# Side-chain swaps in a nanobody against a bacterial bAvd-like protein

The target is a bAvd-like domain-containing protein from bacteria.

Target sequence: MTLANKPKLYLAMYKFIKYLYTLVHNFPKEYKYSLGENILQSGWETLDDIVFANNLPNTKKKPYIKRACGNFERLILKLHMAFKLKLFSPKQMEFIILHEVEIEKMLKGWYKWANQKY

Starting nanobody, numbered sequentially along the chain: QVQLVESGGGLVQAGGSLRLSCAASGYTFSSYNNGWYRQAPGKERELVAGIFLRWGYIYYADSVKGRFTISRDNAKNTVYLQMNSLKPEDTAVYYCAALQSNIESDDYWGQGTQVTVSS

This is the structural model for those sequences.
Amino acid sequence: MTLANKPKLYLAMYKFIKYLYTLVHNFPKEYKYSLGENILQSGWETLDDIVFANNLPNTKKKPYIKRACGNFERLILKLHMAFKLKLFSPKQMEFIILHEVEIEKMLKGWYKWANQKY
Amino acid sequence: QVQLVESGGGLVQAGGSLRLSCAASGYTFSSYNNGWYRQAPGKERELVAGIFLRWGYIYYADSVKGRFTISRDNAKNTVYLQMNSLKPEDTAVYYCAALQSNIESDDYWGQGTQVTVSS
């Protein structure tokens, strides 16, 4: 898969995961290898389901789109916990919110398309 | 079903003010994230201001910080955008949105209201 041929959602999620690595890198040790690793895992699980759904016939995409939505929701929940634990700044929270808005819009649109058709 | 209706747009001279309103009907407004987006001709729609309930945070784009204020009146089921010190680059169609973080929930958008700022 080349960047030139990737869907907009894949690229947005890939960029977000790159950012999450920089965020988690700066977590205190007691959180880095627990909550931090769980954050990164949820990010990768979301992207994995996006890739699986993209590579399937349209009639088979819906379960993986739904699972991507669920994994993304869990990612946001873990990031919210990290914010409550003061693991990143309000400025970093603002950047996370912008990614969340963009990715949620695309995931909801894709799920709605799949749910209406199949 | 939620319906969103924007009002308050129009023509104004640079330096002037406008107050946009977005009235919601059909559902409990207070459980939604609320945003004002704008779209100038030939450009992508951008988030200008937003109320994000999970985060307890009110967002403003850098281009409008200190000039625009988003607010919500839950009793009137209405979201406002107070726009002060308007500039020609603020010219756009402004849309209100009601969004939920739940991926399976519907998002709602208004039809848009034109704001034109003359120099």

Every structure and binding outcome described here is a computational prediction, and none has been measured.

## 1. Y59L

Y59L, in the nanobody's CDR2, is predicted to be neutral, so the starting design remains the incumbent. The tyrosine lies against target E94 and L98. Leucine keeps these contacts and also reaches target I97, which suggests that this largely hydrophobic patch needs neither an aromatic ring nor a hydroxyl.

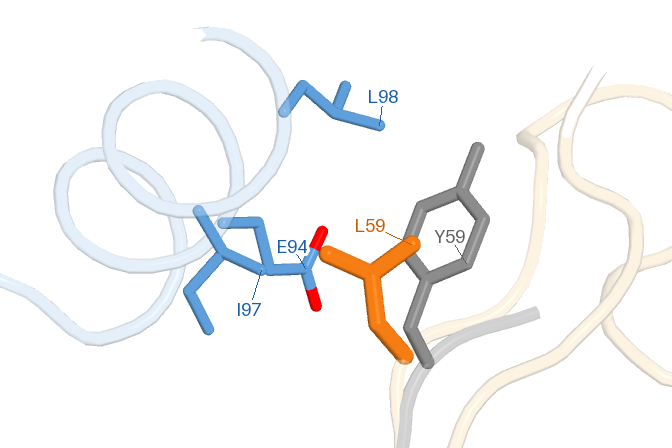
Y59L beside target E94, I97 and L98, with the old side chain in gray, the new one in orange and target residues in blue. Here and below, any dashes link polar atoms that lie close in one sampled model; the discussion ignores those that don't recur across predictions.

## 2. Y59W

With Y59W, predicted affinity decreases. Tryptophan meets the same target residues as tyrosine, E94 and L98, but the salt bridge from nanobody framework residue K65 to target E94 disappears. The larger ring may disturb that pairing while adding no new partner.

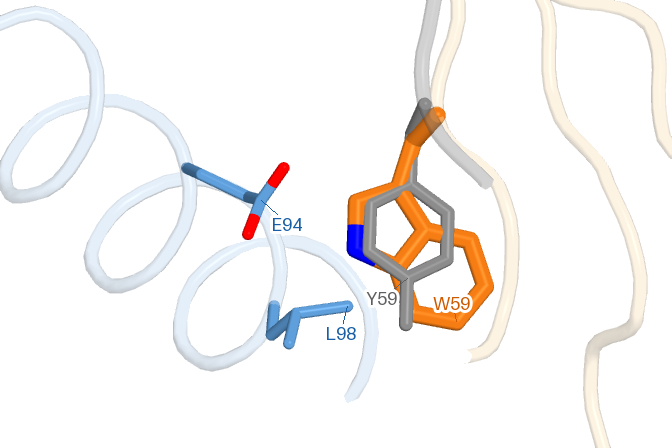
Y59W with target E94 and L98.

## 3. Y59F+S101T+D106V

The mutant Y59F+S101T+D106V underperforms the incumbent in silico. Phenylalanine preserves the contacts with target E94 and L98. In CDR3, T101 settles against target E104, where serine only grazed target E100 and E104. Valine at 106 cannot replace the aspartate's salt bridge to target K112 and makes no lasting contact. That loss is a plausible cause, though the swaps are not tested separately.

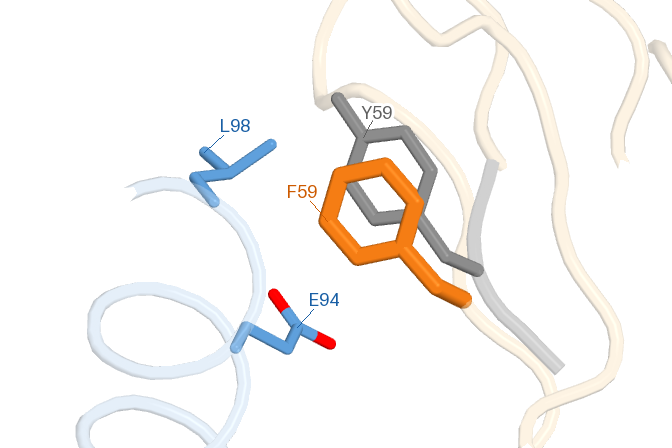
Y59F with target E94 and L98.

## 4. Y59D

Y59D is predicted to be strongly deleterious. Aspartate gives up the tyrosine's contacts with target E94 and L98, and the salt bridges from nanobody K65 to target E94 and nanobody D106 to target K112 vanish too. A short, negative side chain is probably ill suited to lie between a glutamate, which repels it, and a leucine, which offers no polar partner.

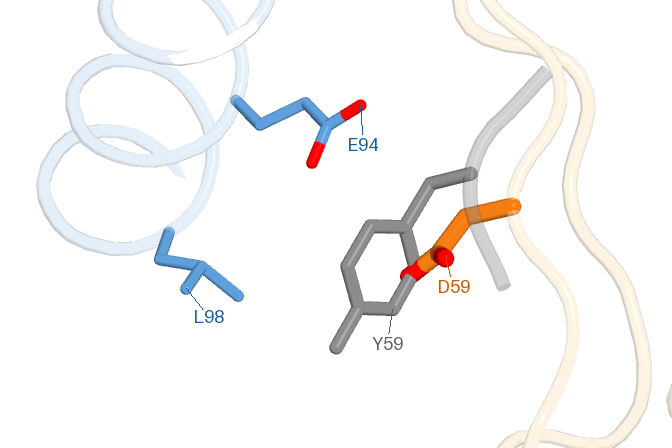
Y59D with target E94 and L98.

## 5. S101D

S101D leaves predicted affinity essentially unchanged and is not retained. In place of the serine's glancing contact, aspartate brings a negative charge close to target E100 and E104. Meanwhile nanobody R54 gains a salt bridge to target E100, which may offset the repulsion.

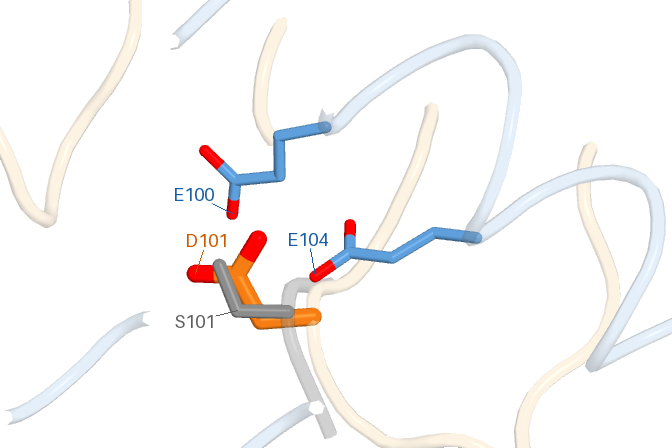
S101D near target E100 and E104.

## 6. Y57K+N102S+D106T

Y57K+N102S+D106T scores below the incumbent. In CDR2, Y57 rests on target M93, E94 and I97 and hydrogen-bonds to E94. Lysine keeps only the M93 contact and, despite its charge, does not pair with the glutamate. In CDR3, S102 brushes target K108 just as asparagine did, while T106 forfeits the salt bridge to target K112. The loss at 57, the loss at 106 or both could be responsible.

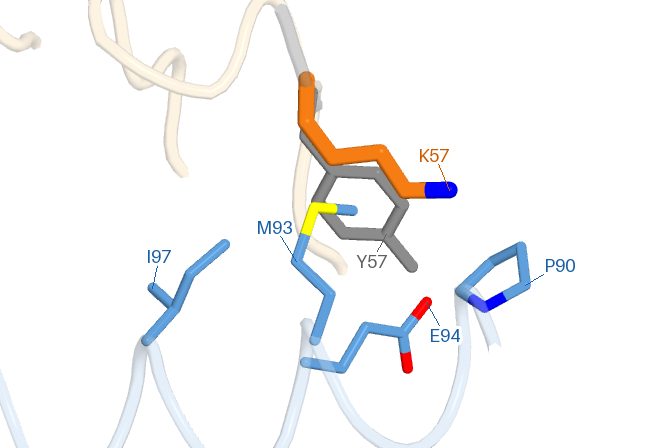
Y57K with target P90, M93, E94 and I97.

## 7. I103L

The CDR3 swap I103L is predicted to be neutral, and the incumbent stands. Leucine retains the isoleucine's contacts with target C69 and K108, extends to target E73 and E104, and adds a backbone hydrogen bond to E73. Touching more of the target brings no computed benefit here.

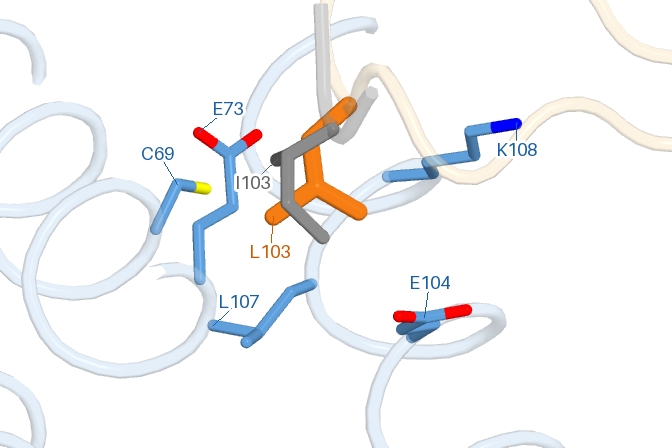
I103L among target C69, E73, E104, L107 and K108.

## 8. Y57H

Predicted affinity increases with Y57H, and this mutant becomes the incumbent. Histidine reproduces the tyrosine's contacts with target M93, E94 and I97, including the hydrogen bond to E94. The difference appears nearby, where nanobody R54 forms salt bridges with target E73 and E100. The smaller polar ring may let CDR2 sit more favorably, although the E100 bridge also appeared with S101D, without a net gain.

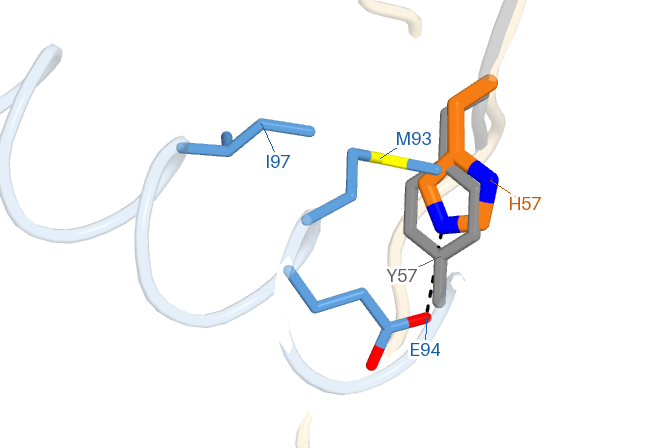
Y57H with target M93, E94 and I97.

## 9. L99W

L99W outperforms the incumbent in silico and is carried forward with Y57H. The CDR3 leucine has no persistent contact with the target, whereas tryptophan lightly touches target V101, E104, K105 and K108. Nanobody D107 gains a salt bridge to target K105, but the bridge from nanobody R54 to target E73 and a backbone hydrogen bond from nanobody S105 to target K108 are lost. The large ring may fill space at the edge of the interface or support the loop; these mixed changes do not settle the cause.

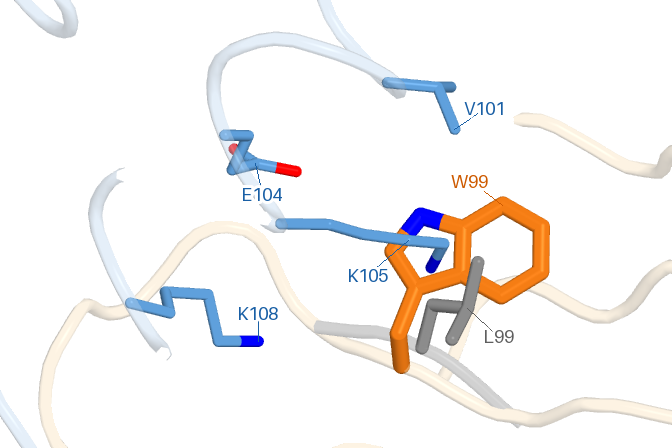
L99W near target V101, E104, K105 and K108.

## 10. F52W

F52W causes a large decrease in predicted affinity. Both rings lie against target I97 and V101, so the contacts do not explain the result. One possibility is that this CDR2 position has too little room for an indole.

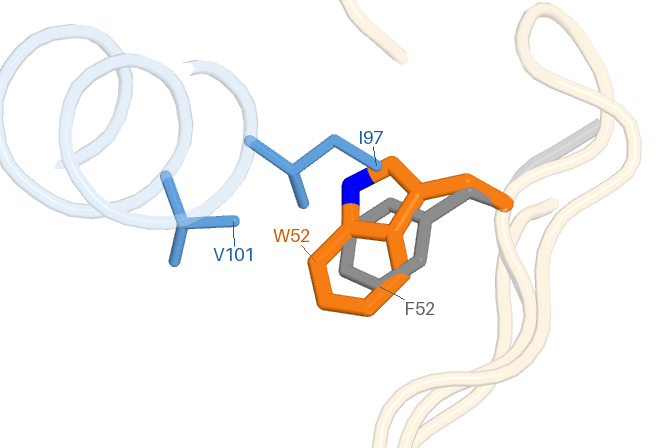
F52W against target I97 and V101.

## 11. H57I+Y59L+S105Y

H57I+Y59L+S105Y scores far below the incumbent. Isoleucine at 57 holds on to target M93 but loses I97 and E94, to which its side chain cannot hydrogen-bond. L59 touches target E94 and I97 rather than E94 and L98. In CDR3, Y105 bonds to target K108 through its backbone, replacing the serine's hydrogen bond. Nanobody S101 gains a hydrogen bond to target E100, while nanobody D107 loses its bridge to target K105. Since Y59L alone was neutral and the damage at 57 resembles that seen with lysine, H57I is a likely but unproven contributor.

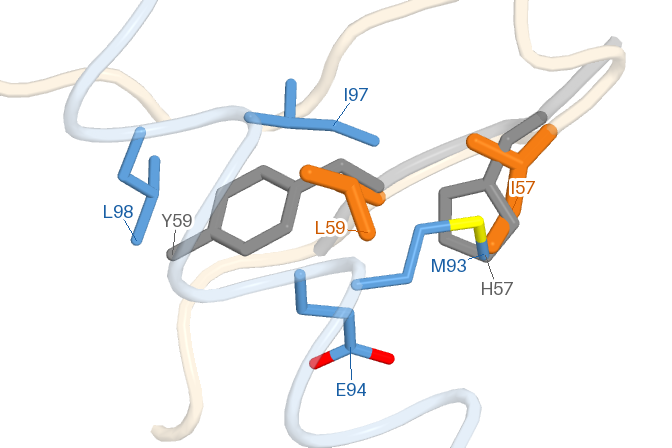
H57I and Y59L with target M93, E94, I97 and L98.

## 12. F52I+I58L+E104M

Predicted affinity holds about level with F52I+I58L+E104M, which is not adopted. I52 keeps target I97 but no longer reaches V101, and position 58 stays clear of the target. Nanobody E104, in CDR3, trades its salt bridge to target K66 for methionine contact with target Y111. Elsewhere, nanobody W55, Y59 and W99 gain contact with target F88, I97 and V101, respectively. The new nonpolar contacts may balance the losses.

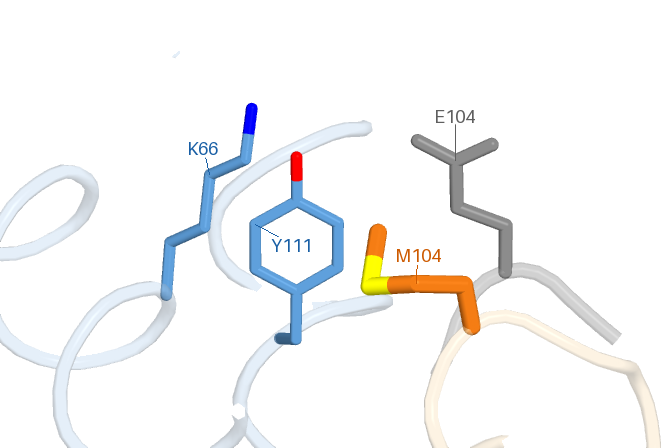
E104M with target K66 and Y111.

## 13. S31T+G56E+Y59L

S31T+G56E+Y59L is predicted to be beneficial, and all three swaps join Y57H and L99W in the new incumbent. Position 31, in CDR1, makes no stable contact as serine or threonine. In CDR2, glutamate replaces a glycine that had no partner and forms a salt bridge with target K84. L59 again adds target I97 to E94 and L98. Because Y59L was neutral in the starting design, the new charge pair is the most plausible source of the gain, though no mutant isolates it.

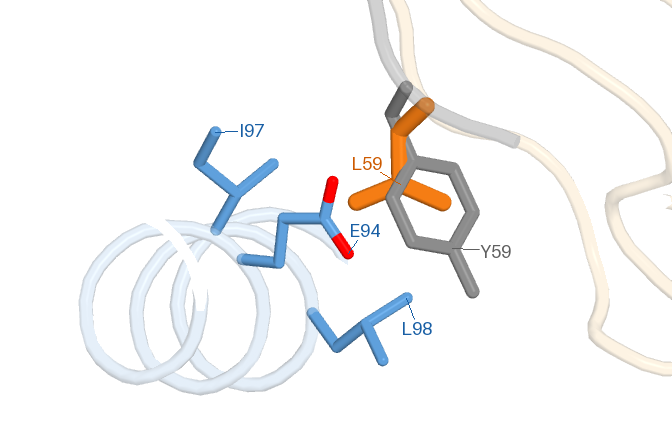
Y59L with target E94, I97 and L98.

## 14. W55Y+S101H+I103S

The mutant W55Y+S101H+I103S underperforms by a wide margin in silico. W55, in CDR2, nestles among target L79, H80, F83, M93, I96 and I97 and hydrogen-bonds to target E100. Tyrosine keeps that bond but loses L79, H80 and I96. H101 preserves the hydrogen bond that serine makes to target E104 in the incumbent and also leans on that residue. S103 stays by target C69 but exchanges the isoleucine's contacts with target K108 and Y111 for hydrogen bonds to target E73. Nanobody N102 gains a backbone bond to target K108. The added polar contacts seem not to repay the lost packing, but the cost cannot be assigned to one swap.

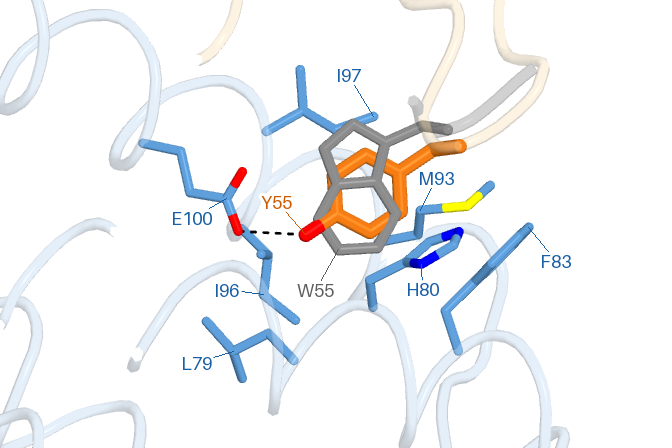
W55Y among target L79, H80, F83, M93, I96, I97 and E100.

## 15. W55R

W55R is predicted to be severely deleterious. Arginine abandons the tryptophan's mostly hydrophobic pocket, instead touching target I76 and forming salt bridges with target E100 and E104. Neighboring nanobody R54 loses its hold on target I76 and H80, including the backbone hydrogen bond to H80. New contacts from nanobody I103 to target K66 and from the nanobody S105 backbone to target K112 do not compensate. This single swap suggests that the indole anchors CDR2 in a way that charge pairs cannot.

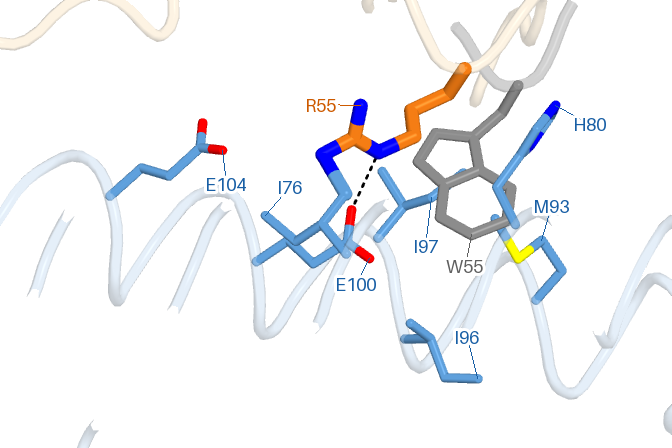
W55R with target I76, H80, M93, I96, I97, E100 and E104.

## 16. I103V

I103V makes no appreciable difference to predicted affinity, so the incumbent is kept. Valine loses target K108 but still meets target C69 and Y111. Together with I103L, this suggests a site that accepts aliphatic side chains of somewhat different size and shape.

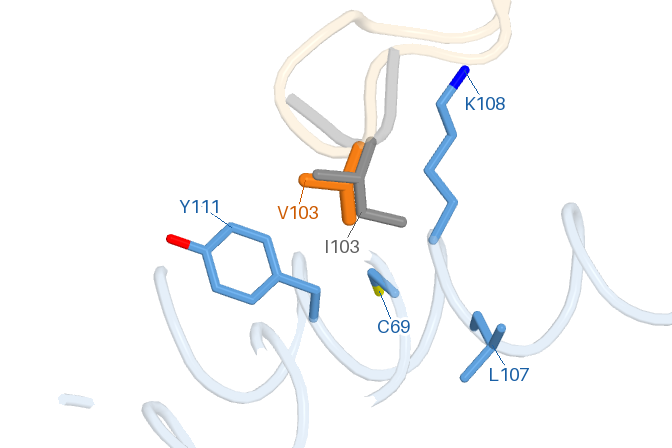
I103V with target C69, L107, K108 and Y111.

## The resulting design

The best design overall is mutant 13, which carries S31T+G56E+Y57H+Y59L+L99W. Its modelled interface is confident, and it scores far above the starting nanobody in silico.

Final sequence: QVQLVESGGGLVQAGGSLRLSCAASGYTFSTYNNGWYRQAPGKERELVAGIFLRWEHILYADSVKGRFTISRDNAKNTVYLQMNSLKPEDTAVYYCAAWQSNIESDDYWGQGTQVTVSS

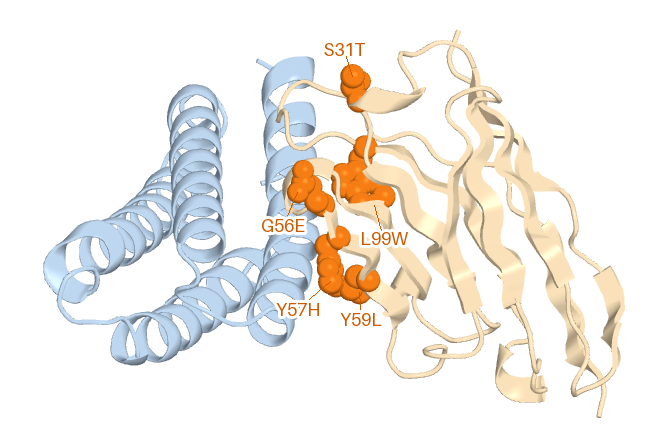
The final complex, with the target in pale blue, the nanobody in pale orange and side chains that differ from the start as orange spheres.

## What the predictions favor

The predictions favor a CDR2 that covers the target's hydrophobic helical surface. Tryptophan at nanobody position 55 fills the pocket around target L79, H80, F83, M93, I96 and I97 while bonding to target E100, and R54 holds target I76, H80 and E73. Position 57 does best with histidine, a compact ring that both covers target M93 and I97 and hydrogen-bonds to target E94. Phenylalanine suits position 52, with isoleucine tolerated in combination, and leucine or tyrosine suits 59.

Around this core, the favored design pairs opposite charges: nanobody E56 with target K84, nanobody K65 with target E94, and the CDR3 acids E104, D106 and D107 with target K66, K112 and K108. The pair made by nanobody E104 appears replaceable, whereas every mutant that loses the D106 bridge underperforms, always alongside other changes. CDR3 also benefits from tryptophan at 99 and accepts isoleucine, leucine or valine at 103.

The models argue against tryptophan at 52 or 59, aspartate at 59 and arginine at 55. Less certainly, they disfavor tyrosine at 55 and the loss of the polar ring at 57. Extra salt bridges or hydrogen bonds are not predicted to help here when they come at the expense of hydrophobic packing.